The target is immunity protein Imm1 from Actinomycetes, possibly a single domain of it.

Target sequence: MASLMAWYKRGEEPTPITSAADLDALLERMAADFAAQGGPVPPMVELARPDPWAEGWVAVRLGIAQDRGFIAHADATGSYITTNGGDPDGEPVLYDHQAHAREWPSDSELPLADVIRAAHDLVATDGKRSTIVNWRTWGL

Starting minibinder sequence: QKMTESSLDFLLDLYRDLRKNPGNAKLSSLQFASAQVAEYRDYIKSDYIIEALKEFSKDGSMDKEEVAEILIEAMEEIFEAFGIDPAEYQ

In silico complex, binder last:
Amino acid sequence: MASLMAWYKRGEEPTPITSAADLDALLERMAADFAAQGGPVPPMVELARPDPWAEGWVAVRLGIAQDRGFIAHADATGSYITTNGGDPDGEPVLYDHQAHAREWPSDSELPLADVIRAAHDLVATDGKRSTIVNWRTWGL
Amino acid sequence: QKMTESSLDFLLDLYRDLRKNPGNAKLSSLQFASAQVAEYRDYIKSDYIIEALKEFSKDGSMDKEEVAEILIEAMEEIFEAFGIDPAEYQ
């Protein structure tokens, strides 16, 4: 039974993410798509419960550029984003969310390896923020 | 405040897409929009909207045009809560 679904491209059916292998396949596809695209805006994906209105809901935004990425995470306790400790009010970074170039804070990007490891922790813990990266409150 | 504006710009983009032709929206697009609207649940005043979206999330067999119209109403309530007139952002 899938507890997380991935929403990647606009108009595409969501896919269940139930294991590290599912996440690896998704990340590999995103990287390949970005490389083939040649465009300046790297992809992002949303991971969420099948029922976003139920108790225990979580909404995750995961961006994967060539050497960096970010994770945003929301649940009943609040809204959080990864931070490198830099200036949150600098030039925002853009990631392609469902064909919309969406802005994220300037301090949100981390080395890609850290983002990938944090994403694996999230899948392994069924939606919890990884403790291997720093988070700050953000958004609404 | 800058990130709140960007998040609402994303929601406004979804709203415009949905308003163009609510009867032609794919099921997966409606499910995604429902998930985005759920982030703003505290700003939706009408109980019938919340209950309809909860029902849609449990059973995707609802009439797609009806769901699209409910999502449009939800987004309009959210925009009102933030003082946004979606017609001014056309």

Every structure and binding effect described here is a computed prediction, and nothing has been measured.

## Trial 1: F32V and Q36M

Problem: In binder helix 2, Phe32 rests against the target's Trp7, Glu46, His97 and Gln98, while Gln36 hydrogen-bonds to target Glu46 and Arg61. What happens with F32V and Q36M?

Solution: The calculation strongly disfavors the pair. Val32 reaches only Trp7 and Gln98, and Met36 merely grazes Arg61. Valine probably underfills the site and methionine cannot replace the amide's hydrogen bonds, though either could dominate. The starting design remains the incumbent, the best so far.

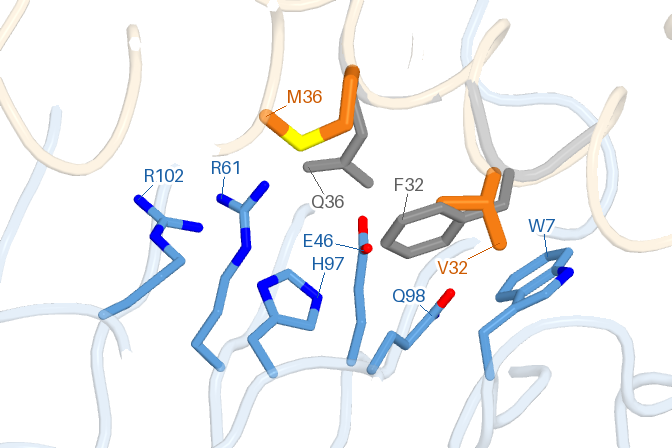
F32V and Q36M near target Trp7, Glu46, Arg61, His97 and Gln98, with old side chains gray, new ones orange and target residues blue. These views use one predicted model apiece and draw its polar contacts as dashes; only those that persist from model to model count as bonds in the text.

## Trial 2: R41W and K58E

Problem: Binder Arg41 hydrogen-bonds to the backbone of target Pro52 and lies against Trp53 and Trp57. In helix 3, binder Lys58 brushes target Asp51. How do R41W and K58E fare?

Solution: This variant is a much poorer predicted binder and is dropped. Trp41 keeps only the Trp53 contact, and Glu58 puts negative charge beside Asp51. Both lost contacts and repulsion may contribute.

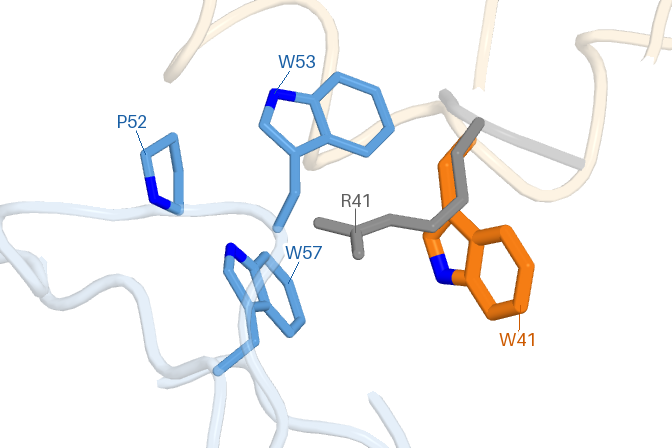
R41W beside target Pro52, Trp53 and Trp57.

## Trial 3: S34N

Problem: Ser34, in binder helix 2, hydrogen-bonds to target Trp53. What does S34N do?

Solution: The mutation is predicted to be beneficial and joins the incumbent. Asn34 keeps the hydrogen bond, while binder Gln31 and Val37 lose packing on target Trp7 and Trp53, respectively. The longer amide may offer better bonding geometry, but the contacts do not explain the gain.

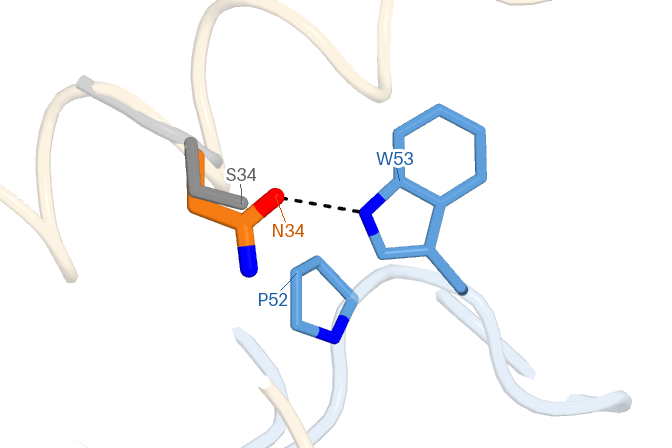
S34N beside target Pro52 and Trp53.

## Trial 4: A38G and K54R

Problem: Binder Ala38 nestles against target Pro52 and Trp53, and binder Lys54 meets the same tryptophan from helix 3. What follows from A38G and K54R?

Solution: The design is predicted to bind worse, so neither is kept. Arg54 still contacts Trp53, but Gly38 hardly reaches it and loses Pro52. Glycine removes a packing methyl group and tends to destabilize helices, making it the likelier cause, although it is not tested alone.

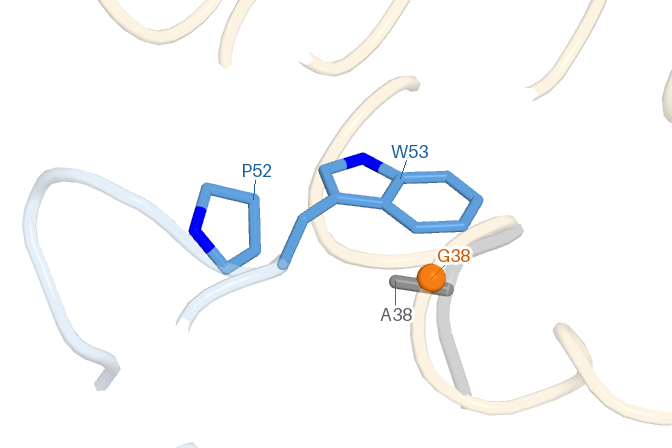
A38G beside target Pro52 and Trp53.

## Trial 5: F32E and Q36F

Problem: Binder Phe32 covers the target patch around Trp7 and His97, and Gln36 bonds to target Glu46 and Arg61. What if F32E and Q36F swap the aromatic and polar roles?

Solution: The swap is predicted to be strongly deleterious and is discarded. Glu32 forms a salt bridge with target Arg10 and hydrogen bonds to Gln98 and the Gly11 backbone, while Phe36 leans on His97. These additions apparently cannot make up for the original ring's packing and the amide's bonds.

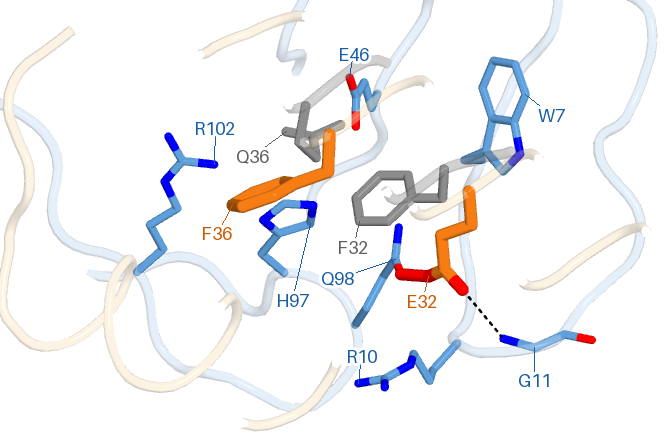
F32E and Q36F among target Trp7, Arg10, Gly11, Glu46, His97 and Gln98.

## Trial 6: D13S and Q31R

Problem: Asp13, in binder helix 1, forms a salt bridge with target Arg10. Binder Gln31 only skims target Trp7 and Pro14. What is the effect of D13S and Q31R?

Solution: The pair is predicted to be neutral, and the incumbent stays. Ser13 gives up the bridge, while Arg31 makes one with target Glu13. The changes may cancel, or neither bridge may be worth much.

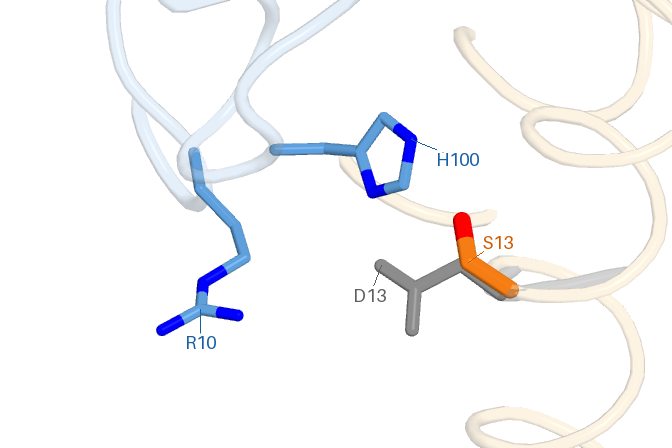
D13S near target Arg10 and His100.

## Trial 7: S28K and Q36W

Problem: Binder Ser28 sits against target Glu13, and Gln36 still bonds to target Glu46 and Arg61. How does the design respond to S28K and Q36W?

Solution: It is predicted to bind far worse and is set aside. The model cannot place it reliably, so its contacts are unknown. Tryptophan may be too bulky for this polar site, consistent with the other nonpolar replacements of Gln36, but Lys28 could share the blame.

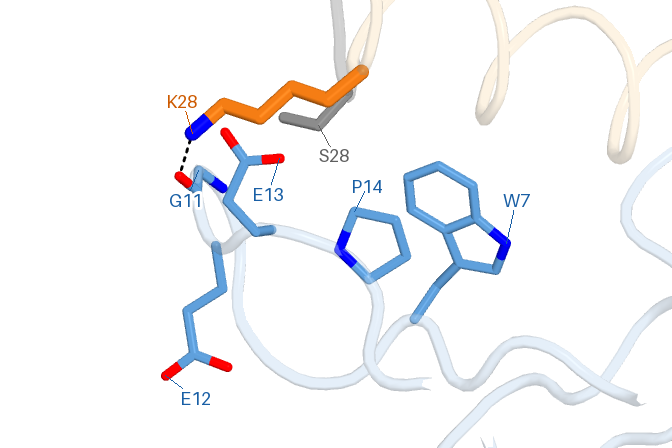
S28K near target Trp7, Gly11, Glu12, Glu13 and Pro14.

## Trial 8: A35L and E39Q

Problem: In binder helix 2, Ala35 touches target Pro52 and Glu39 forms a salt bridge with target Arg61. What do A35L and E39Q bring?

Solution: The calculation favors the pair, and both join Asn34 in the incumbent. Leu35 reaches target Trp7, Glu46 and Ala48, while Gln39 hydrogen-bonds to Glu46 and Arg61 and contacts Ala59. Leucine plausibly fills space that alanine left empty. A neutral amide can also partner both charges, whereas glutamate would repel Glu46. Their separate contributions are unknown.

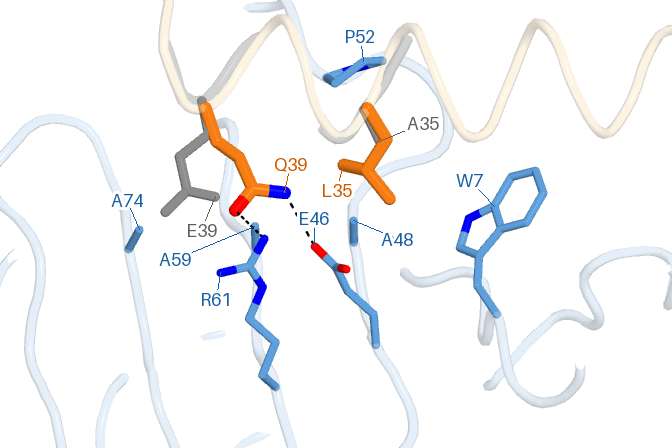
A35L and E39Q among target Trp7, Glu46, Ala48, Pro52, Ala59 and Arg61.

## Trial 9: S7F and D13E

Problem: In binder helix 1, Ser7 hydrogen-bonds to target Arg102 and the Leu140 backbone, and Asp13 pairs with target Arg10. Where do S7F and D13E lead?

Solution: The result is a poorer predicted binder, and neither is retained. Glu13 keeps the salt bridge and adds a hydrogen bond to target His100. Phe7 lies against Arg102 but makes no hydrogen bonds, so losing the small hydroxyl side chain is the more plausible cost.

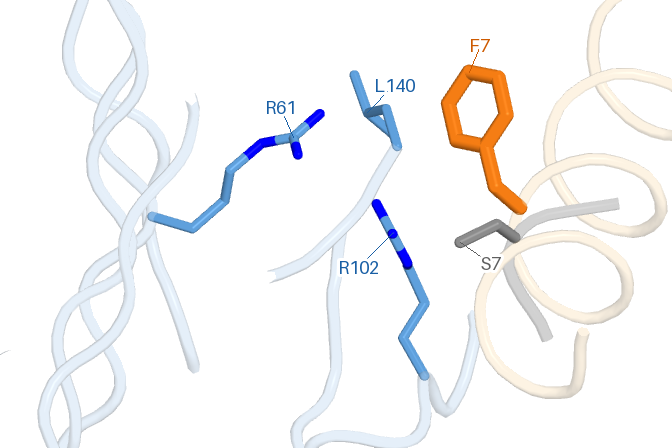
S7F near target Arg61, Arg102 and Leu140.

## Trial 10: S6D and R41K

Problem: Binder Ser6 touches target Glu103 and hydrogen-bonds to its backbone. Binder Arg41 engages target Pro52, Trp53 and Trp57. What comes of S6D and R41K?

Solution: Predicted binding is about unchanged, so the incumbent stands. Asp6 keeps the backbone bond and gains a salt bridge with target Arg102, but sits near the like-charged Glu103. Lys41 retains only Trp53. Gains may offset losses, or a long cationic side chain may be enough beside that ring.

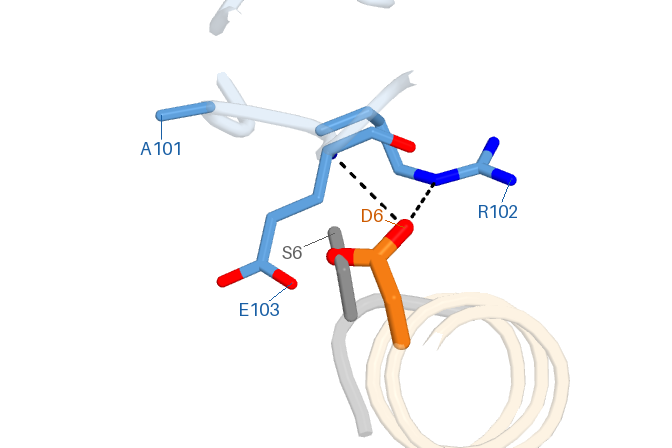
S6D beside target Ala101, Arg102 and Glu103.

## Trial 11: Y40Q and L53F

Problem: Binder Tyr40 rests on target Leu140, and Leu53, in binder helix 3, rests on target Trp53. How do Y40Q and L53F affect the design?

Solution: Together they are predicted to be highly deleterious and are rejected. No dependable binding arrangement emerges. Glutamine may remove useful hydrophobic cover from Leu140, or phenylalanine may crowd its surroundings.

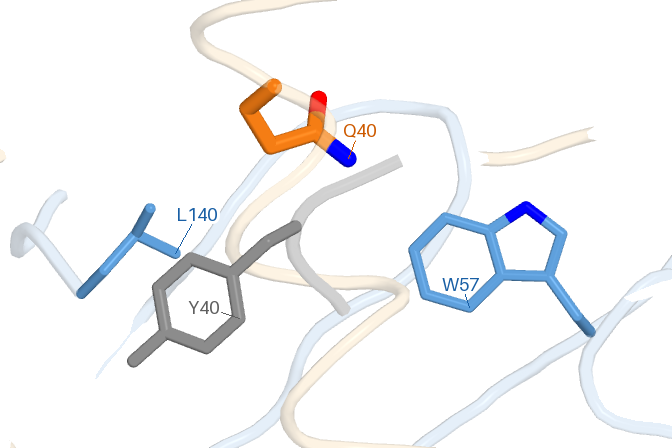
Y40Q near target Trp57 and Leu140, with the variant laid onto the incumbent's pose.

## Trial 12: Y40E

Problem: Binder Tyr40 presents its ring to target Leu140. What does Y40E do on its own?

Solution: The calculation strongly disfavors it, and tyrosine stays. The binder's placement is again uncertain, but this time one mutation is responsible. A carboxylate is a poor partner for leucine, and the ring may also support the binder's own fold. Losing that ring could explain the previous trial too.

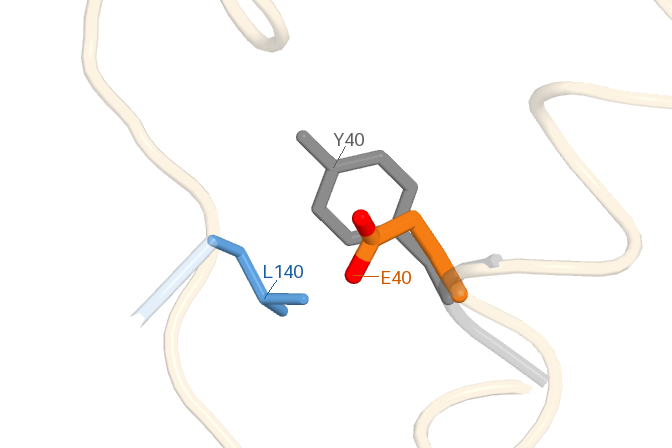
Y40E near target Leu140, with the variant laid onto the incumbent's pose.

## Trial 13: L35Y and Y40F

Problem: Binder Leu35 fits against target Trp7, Glu46 and Ala48, and Tyr40 against target Leu140. What happens with L35Y and Y40F?

Solution: The variant is predicted to bind worse and goes no further. Phe40 preserves the Leu140 contact. Tyr35 leaves Glu46, extends to target Pro50 and Pro52, and hydrogen-bonds to the Arg49 and Pro50 backbones. Meanwhile, binder Gln39 loses its hold on Glu46 and Ala59. The larger ring may disturb its neighbors, although Tyr40's missing hydroxyl could also matter.

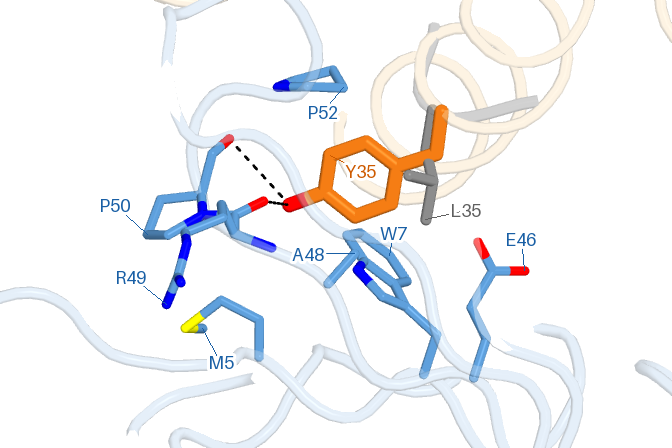
L35Y among target Trp7, Glu46, Ala48, Arg49, Pro50 and Pro52.

## Trial 14: Q39E and R41L

Problem: Binder Gln39 hydrogen-bonds to target Glu46 and Arg61, while Arg41 meets target Pro52, Trp53 and Trp57. What is the effect of Q39E and R41L?

Solution: The pair is disfavored by the calculation, leaving the incumbent in place. Glu39 recovers the salt bridge with Arg61 but loses Glu46 and Ala59, and uncharged Leu41 touches only Trp53. This fits a preference for an amide at 39, without separating it from the loss of arginine.

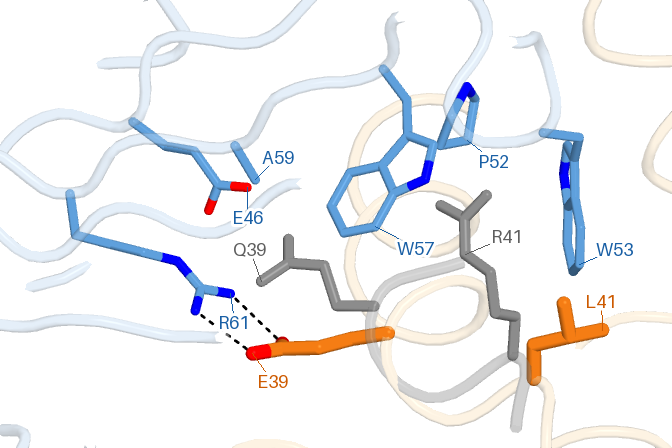
Q39E and R41L near target Glu46, Pro52, Trp53, Trp57 and Arg61.

## Trial 15: S7T and D9N

Problem: Binder Ser7 bonds to target Arg102 and the Leu140 backbone, while binder Asp9 makes only glancing contact with target His100. How do S7T and D9N fare?

Solution: The design is a better predicted binder and becomes the incumbent. Thr7 loses the Leu140 bond but both hydrogen-bonds to and packs against Arg102. Asn9 stays peripheral, and binder Asp13 gains a hydrogen bond and packing with His100. Threonine's extra methyl group may seat helix 1 more snugly, though removing Asp9's charge could also help.

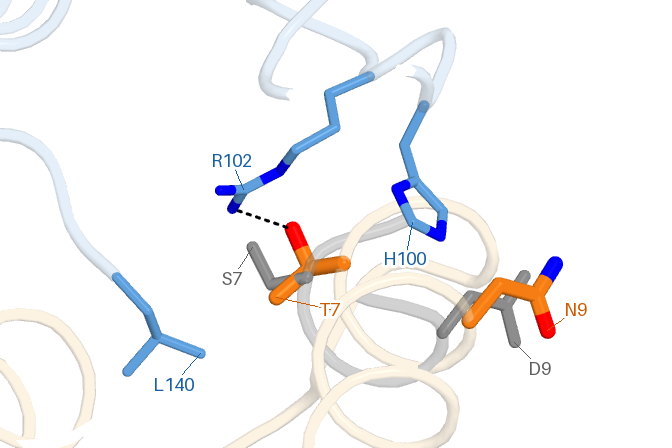
S7T and D9N near target His100, Arg102 and Leu140.

## Trial 16: R41I

Problem: Binder Arg41 still bonds to the target's Pro52 backbone and lies along Trp53 and Trp57. What does R41I do alone?

Solution: It is predicted to be deleterious, so arginine stays. Ile41 contacts only Trp53. Lysine had that same limited contact in a neutral pair, so length and positive charge, which suits aromatic rings, may matter more than the backbone bond.

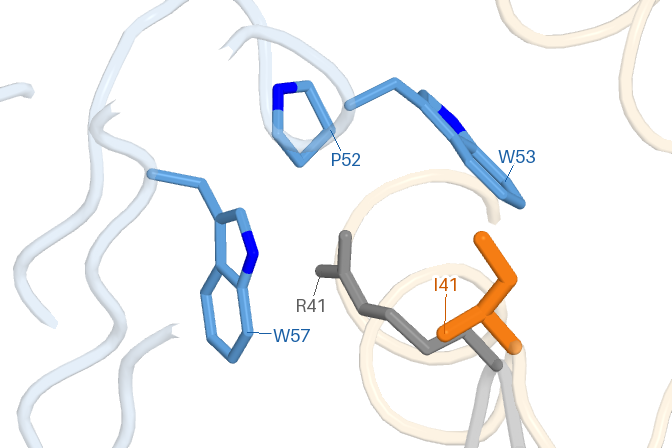
R41I beside target Pro52, Trp53 and Trp57.

## What the predictions favor

The best design carries S7T, D9N, S34N, A35L and E39Q. It has a confidently modelled interface and is predicted to bind far better than the starting design.

Final sequence: QKMTESTLNFLLDLYRDLRKNPGNAKLSSLQFANLQVAQYRDYIKSDYIIEALKEFSKDGSMDKEEVAEILIEAMEEIFEAFGIDPAEYQ

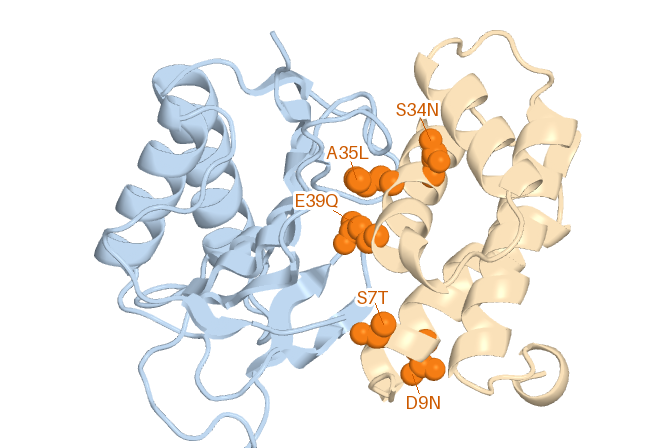
The final complex, with the target pale blue, the binder pale orange and side chains that differ from the start as orange spheres.

Binder helix 2 carries most of the interface. The predictions favor amides at 36 and 39 facing the target's Glu46 and Arg61, with Phe32 and Leu35 covering target Trp7. Around target Trp53 they favor Asn34, Ala38 and a long cation at 41, while Tyr40 covers target Leu140. In helix 1, Phe10, never varied, lies against target His97, His100 and Arg102, and a small hydroxyl side chain, preferably threonine, suits position 7.

Single mutations support the choices at 34, 40 and 41, while the other preferences rest on pairs. The calculations argue against nonpolar replacements at 36 or 41, glutamate or glutamine at 40, valine or glutamate at 32, glycine at 38, and large rings at 7 or 35. Extra salt bridges bring no clear predicted gain here, so the favored approach is to preserve close packing and offer neutral amides where the target's opposite charges sit together.